# Fitting a minibinder to a DUF7674 domain-containing protein

An arginine near the target's amino terminus sits where two kinds of surface meet, with tyrosines, a methionine and a phenylalanine along its own helix and more basic side chains nearby. The target is a DUF7674 domain-containing protein from Sphingobacterium, and its partner is a helical minibinder of 77 residues.

Target sequence: MKKLNRYRAGMYLVFHYREIRLELNQLIRQHNFAGALQAIINYLRSLTADHRVDELCRHIYFVGTLYRRGNHYVRYIIENLFVRSLAGMRRICSPHEWTLVENRLPLSFLEIQWKQQHLFI

Starting binder: SIVAAIFMAYIQAALAEPNPAIKRQYLEAANDLLDANFGDGDDGGDDEGELEILMSLTDEQLAVYLALYDEDDDDDQ

The two are predicted to dock like this:
């Protein structure tokens, strides 16, 4: 089976994130997958600020599944936008909250973070 | 378009199909149709035809189509 391209991944986002579906639909119609993912990052920051850690973890897992199923473009955008955004969410979390998130991070995201820390920009 | 009509026929066949293996075959055929007509989508924002087809799906149709990718998630690798 072929991997998810940016349009199929985009529809998956639209279906999954009903609270911001109108914004996501607009961004996906404009062929702006990165912008759609940024809108989701903003939404997850709001969950983090409200201490809704279990929901945050479920959404991180969901994006991890998109990473596994995505083609090289989808994986590139998730790696360089979504995974990098986790540092911002860490700064919002208490140490206890972040321990809970980190214990549930997809292994692929932990590997990406390690590579990003050890590769030049 | 003819591609849209065939895609929708596969989605509707999958909706009506009680056998999960046959349902998956219909969904894979729908997906293969998009790949054959619009390619991988890596290089372009010029595949508006595929996006237009996908955005025409009702919520029920979209849920069935996306379930194709959920079954691959069981593979944890």
């Amino acid at each position: 089976m072929k991997k998810l391209n940016r349009y199929r991944a985009g529809m998956y986002l639209v279906f999954h994130y009903r609270e911001i579906r109108l914004e996501l639909n607009q961004l996906i119609r404009q062929h702006n997958f990165a912008g759609a993912l940024q809108a989701i990052i903003n939404y997850l920051r709001s969950l983090t600020a409200d201490h809704r850690v279990d929901e945050l973890c479920r959404h991180i897992y969901f994006v991890g599944t998109l990473y596994r199923r995505g083609n090289h473009y989808v994986r590139y955008i998730i790696e360089n936008l979504f995974v990098r955004s986790l540092a911002g969410m860490r700064r919002i979390c208490s140490p206890h909250e972040w321990t809970l998130v980190e214990n549930r991070l997809p292994l692929s995201f932990l590997e990406i973070q390690w590579k990003q820390q050890h590769l030049f920009i | 378009s003819i591609v849209a009509a065939i895609f929708m026929a596969y989605i509707q066949a999958a909706l009506a199909e009680p056998n999960p293996a046959i349902k998956r075959q219909y969904l894979e055929a729908a997906n293969d149709l998009l790949d054959a007509n619009f390619g991988d989508g890596d290089d372009g924002g010029d595949d508006e035809g595929e996006l237009e087809i996908l955005m025409s799906l009702t919520d029920e149709q979209l849920a069935v189509y996306l379930a194709l990718y959920d079954e691959d998630d069981d593979d944890d690798q």

That arginine is Arg8, which initially meets the binder's Asn31, Asp35 and Glu50. All structures and binding effects here are computed predictions, not experimental observations. Each candidate adds a mutation to the reference, the best design so far, and is compared with it.

## 1. D47E

D47E is predicted to leave the stability of the complex about unchanged. Aspartate and glutamate both rest against the target's Tyr7 from this binder loop, so the extra methylene seems to offer little. The starting design remains the reference.

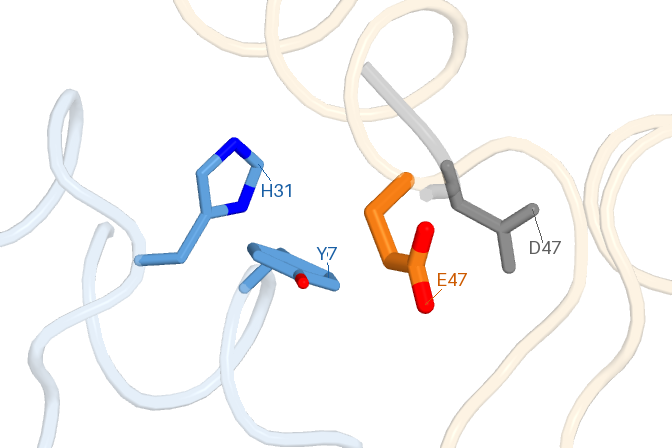
D47E beside target Tyr7 and His31, with the old side chain in gray, the new one in orange and target residues in blue. Here and below, any dashes link polar atoms that lie close in one sampled model; the text counts only contacts that most of the models share.

## 2. D35K

The charge reversal D35K is predicted to destabilize the complex. Asp35, on the binder's second helix, lies against target Lys2 and forms a salt bridge with Arg8, whereas the lysine cannot be placed reliably. It probably trades attraction for repulsion between these basic neighbours, and the aspartate stays.

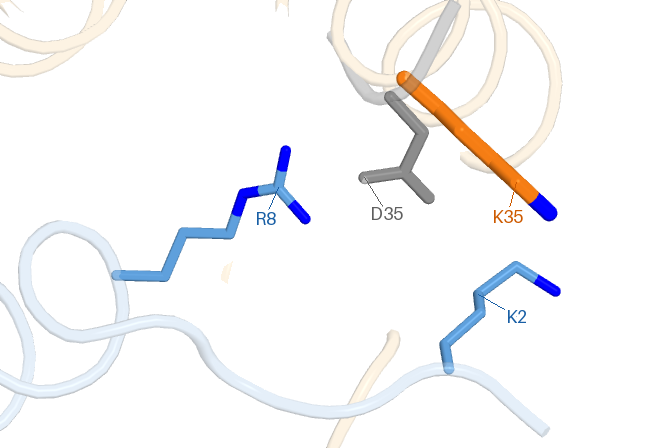
D35K with the target's Lys2 and Arg8.

## 3. Y65T

With Y65T, predicted stability is essentially the same. Tyr65, on the binder's fourth helix, only grazes target Arg8, and threonine only grazes target Tyr12. Polar contacts shift elsewhere, with binder Asp40 reaching target Asn71 and binder Asp70 releasing target Tyr12 and Arg69. The mutation is not kept.

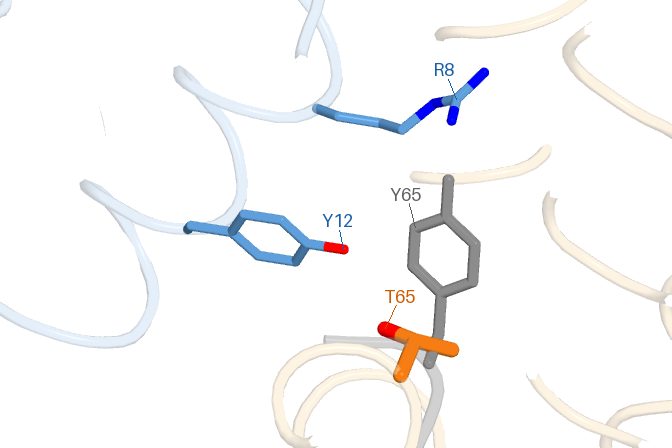
Y65T with the target's Arg8 and Tyr12.

## 4. L66A

Shortening a fourth-helix side chain with L66A is predicted to destabilize the complex. Alanine still touches the target's Tyr12 and Phe15, but a methyl group presumably covers much less of those rings than leucine does. The binder keeps Leu66.

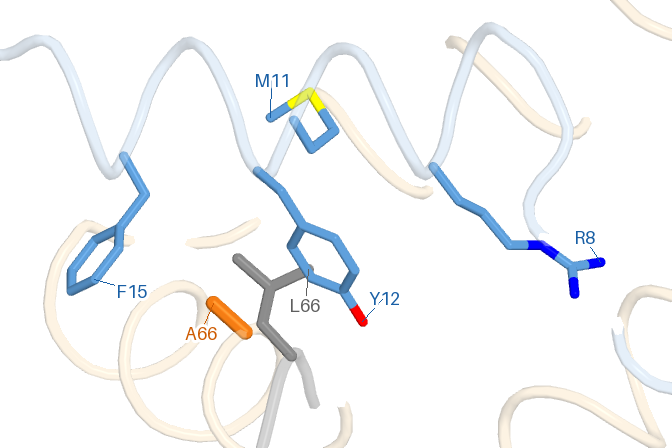
L66A among target Arg8, Met11, Tyr12 and Phe15.

## 5. M55V

M55V is predicted to be roughly neutral. From the binder's third helix, methionine reaches target Met11, Asn25, Ile28 and Arg29, while valine retains just Met11 and Arg29. The longer reach apparently adds little, and the reference is unchanged.

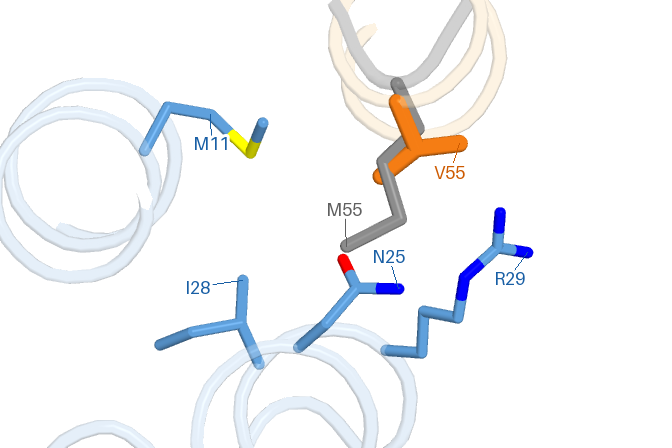
M55V with target Met11, Asn25, Ile28 and Arg29.

## 6. G41P

The loop mutation G41P is predicted to stabilize the complex. Glycine hardly meets the target's Asn5 and Arg6, whereas proline settles against both and against Tyr7. Next door, binder Asp42 gains a hydrogen bond to the backbone of target Arg6.

Proline supplies a nonpolar ring and restricts the backbone, so it may both add packing and hold the loop in a useful shape. This candidate becomes the reference.

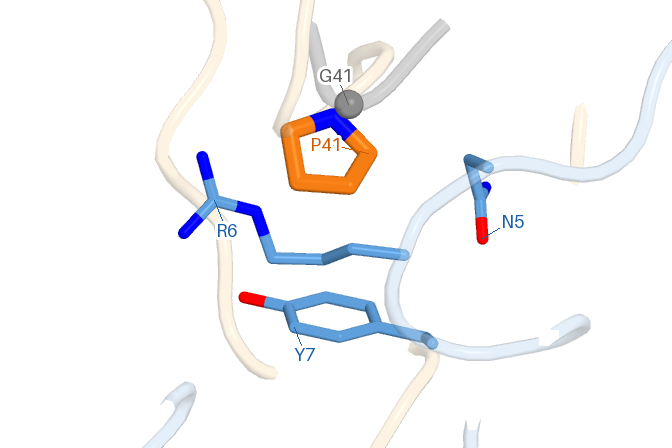
G41P beside the target's Asn5, Arg6 and Tyr7.

## 7. A21K

Predicted stability hardly moves with A21K. Neither alanine nor lysine makes a lasting target contact from this part of the binder's second helix, which probably explains why the charge is tolerated. It is not carried forward.

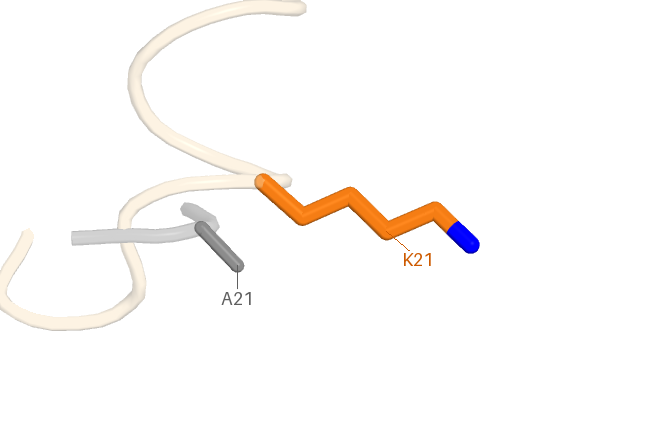
A21K, with no target residue near enough to be drawn.

## 8. L51W

L51W is predicted to destabilize the complex severely. Leu51, on the binder's third helix, sits against target Tyr7, Ile28 and Arg29. Tryptophan keeps those partners, adds Gly10, Met11 and Val14, and hydrogen-bonds to Asn25.

Meanwhile, binder Asn31 and Leu54 lose hold of target Arg8, and binder Glu48 leaves target His31. My reading is that the bulky indole makes room for itself at the expense of the surrounding interface. Leucine stays.

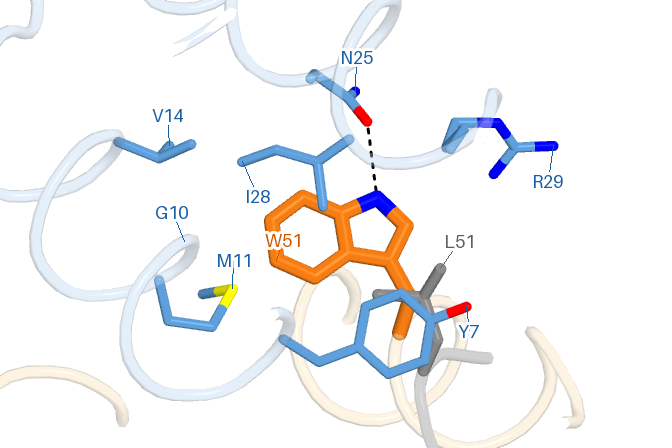
L51W amid target Tyr7, Gly10, Met11, Val14, Asn25, Ile28 and Arg29.

## 9. A4K

A4K makes no appreciable difference to predicted stability. This position on the binder's first helix has no persistent contact with the target before or after the mutation, and the reference stands.

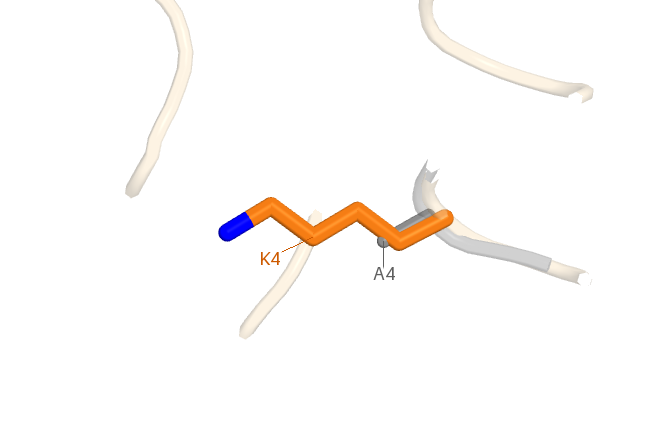
A4K, with no target residue within drawing range.

## 10. N31A

Removing an amide with N31A is predicted to stabilize the complex. Asn31, on the binder's second helix, hydrogen-bonds to target Arg8; alanine gives that up and rests against target Lys2.

Arg8 already has acidic partners, so the amide's bond may not repay the cost of shedding water. Alanine also suits a helix better than asparagine. N31A joins G41P in the reference.

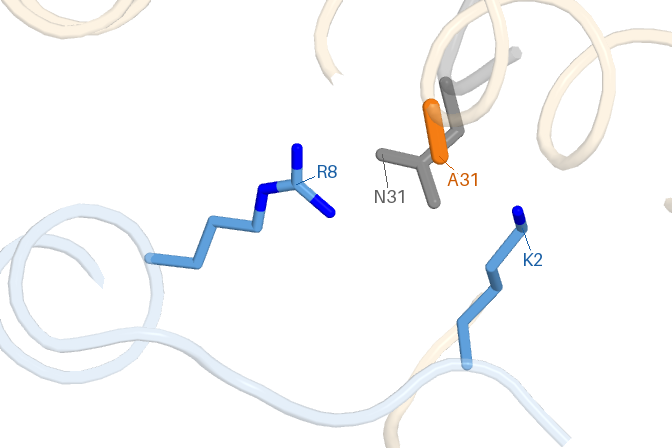
N31A with the target's Lys2 and Arg8.

## 11. A63G

A63G is predicted to stabilize the complex. Alanine on the binder's fourth helix presses against target Phe15, while glycine scarcely reaches it. Losing the methyl might let the helix sit more comfortably, but the contacts do not explain the gain. The reference now carries N31A/G41P/A63G.

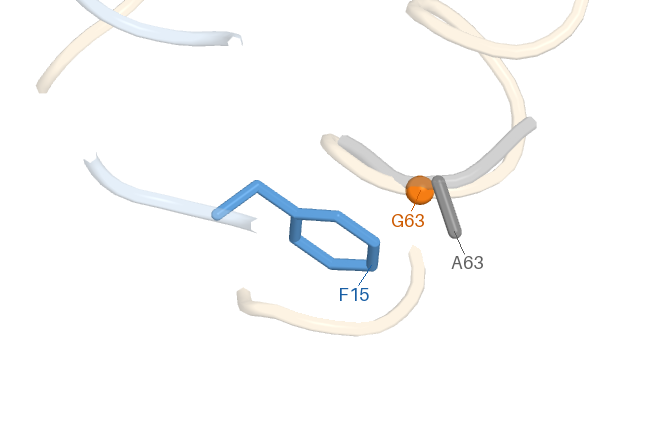
A63G next to the target's Phe15.

## 12. A31V

A31V is predicted to destabilize the complex strongly. Valine touches target Lys2 just as alanine does, but binder Tyr69 loses its hydrogen bond to target Arg8. A beta-branched side chain may crowd this corner and is less at home in a helix, so Ala31 remains.

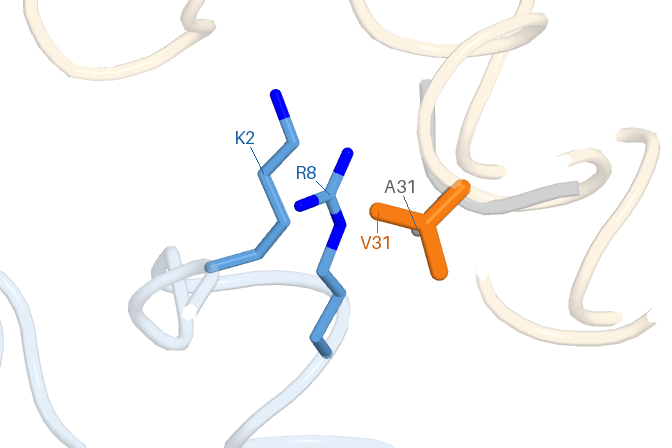
A31V beside target Lys2 and Arg8.

## 13. A31S

Adding a hydroxyl with A31S is predicted to destabilize the complex. Serine keeps the contact with target Lys2 and adds a hydrogen bond to Arg8. Both serine and asparagine make that bond and fare worse than alanine, which suggests that a small, nonpolar, helix-friendly residue matters more here. Alanine is retained.

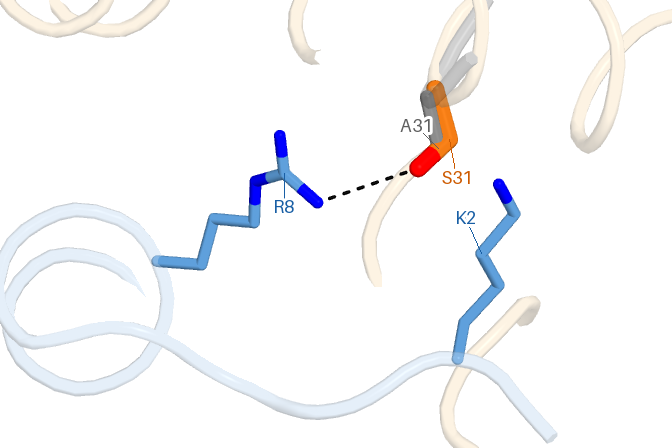
A31S with target Lys2 and Arg8.

## 14. L54Y

A large destabilization is predicted for L54Y. Like leucine, tyrosine on the binder's third helix lies against target Tyr7, Arg8 and Met11, and it adds a hydrogen bond to Arg8. However, binder Glu48 and Glu50 lose their packing against target His31 and Tyr7, respectively. The ring is probably too large for this seat, and Leu54 stays.

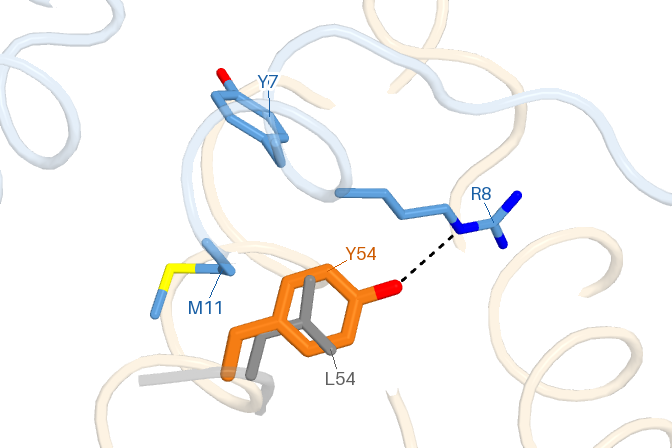
L54Y against the target's Tyr7, Arg8 and Met11.

## 15. Y65S

Y65S is predicted to destabilize the complex greatly and is set aside. Tyrosine's glancing contact with target Arg8 disappears, and the binder's third helix loses some packing against target Tyr7, Ile28 and His31, although loop contacts form elsewhere.

Threonine is tolerated here in candidate 3, on an earlier reference, so the ring itself may be dispensable. Serine may offer too little bulk to support the binder's fold, but the direct contacts leave the difference unexplained.

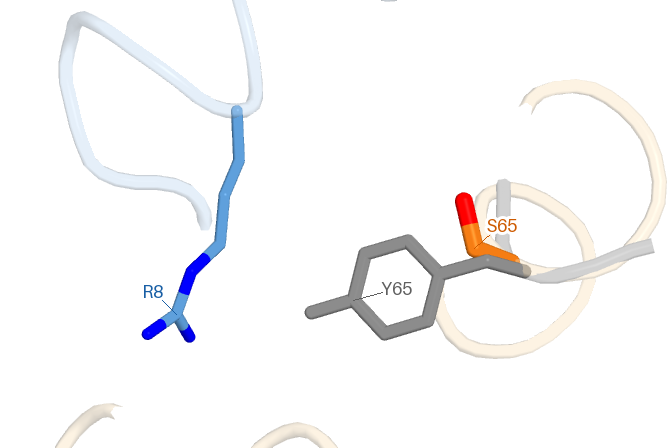
Y65S near the target's Arg8.

## 16. L68Y

On the binder's fourth helix, L68Y is predicted to destabilize the complex. Both side chains lean on target Lys2, and new contacts appear elsewhere, including a salt bridge from binder Asp70 to target Arg69. These changes offer no clear reason for the result. The reference keeps leucine.

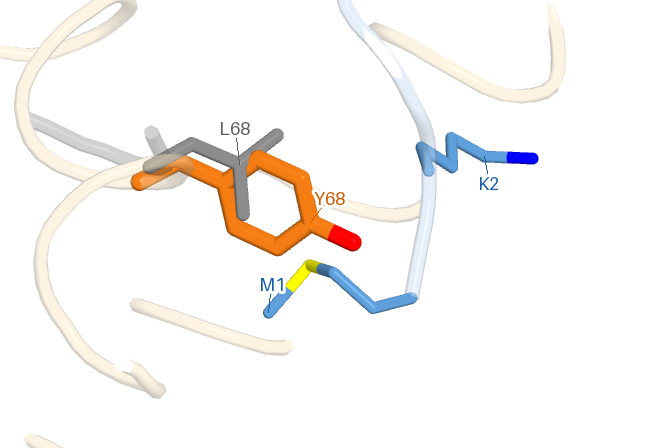
L68Y with the target's Met1 and Lys2.

## 17. D42P

D42P is predicted to destabilize the complex sharply. In the binder's loop, Asp42 forms a salt bridge with target Arg6, hydrogen-bonds to its backbone and to Asn71, and touches Tyr73. Proline holds none of these, and neighbouring binder Pro41 slips off target Asn5 and Tyr7. The carboxylate seems to anchor the loop, and it is kept.

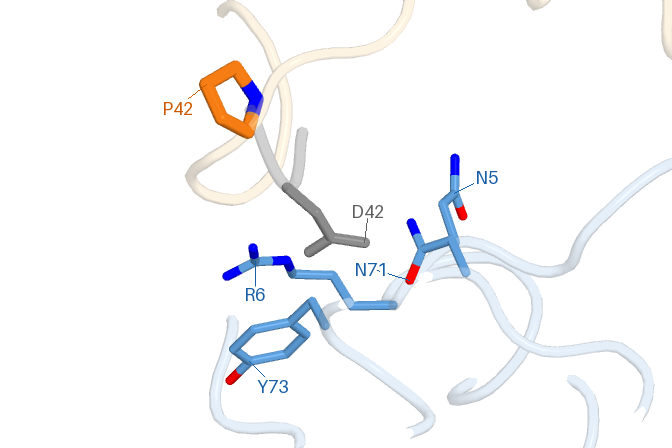
D42P with target Asn5, Arg6, Asn71 and Tyr73.

## 18. P41V

P41V is predicted to destabilize the complex. Valine maintains the loop's packing against target Asn5 and Tyr7 but loses Arg6. Since proline outperforms both glycine and valine, its ring shape and backbone restraint are plausibly what count. Pro41 stays.

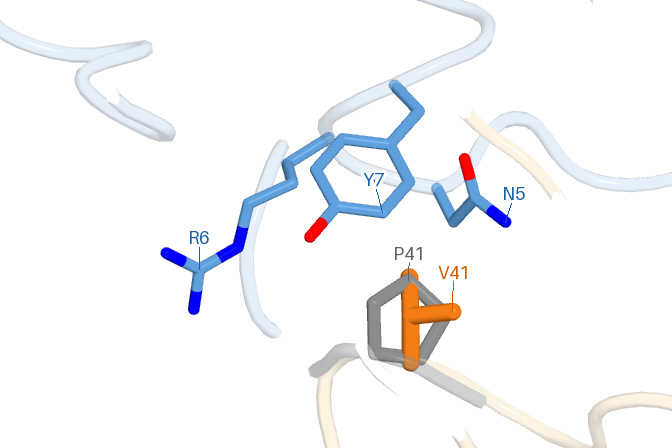
P41V beside target Asn5, Arg6 and Tyr7.

## The resulting design

The best design overall is candidate 11, N31A/G41P/A63G. It is predicted to form a far more stable complex than the starting binder, and its interface is modelled with confidence.

Final binder: SIVAAIFMAYIQAALAEPNPAIKRQYLEAAADLLDANFGDPDDGGDDEGELEILMSLTDEQLGVYLALYDEDDDDDQ

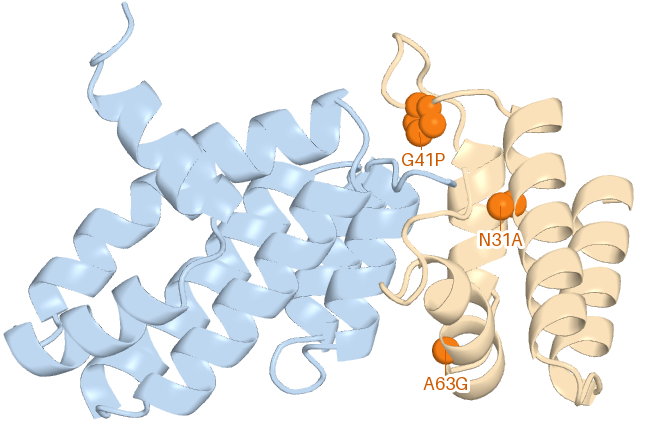
The whole final complex, with the target in pale blue, the binder in pale orange and the N31A/G41P/A63G positions as orange spheres.

## What this target wants from a binder

The predictions favor medium-sized aliphatic side chains over the target's Tyr7, Met11, Tyr12, Phe15 and Ile28. Binder Leu51, Leu54 and Leu66 fill that role, alongside the untested Leu62, while position 55 accepts methionine or valine. Large aromatics at 51 or 54 are strongly disfavored despite their extra hydrogen bonds, and alanine appears too small at 66.

Around that patch, the models favor acidic groups facing the target's basic residues: binder Asp35 by target Lys2 and Arg8, and binder Asp42 by target Arg6, with proline at 41 beside it. The binder's Glu50 and Asp59 also form salt bridges, though no candidate tests them.

Small residues are preferred at binder positions 31 and 63, alanine and glycine respectively. The predictions argue against valine or a polar residue at 31, lysine at 35, valine at 41, proline at 42, serine at 65 and tyrosine at 68. On this surface, a side chain that fits without disturbing its neighbours tends to fare better than one that simply touches more.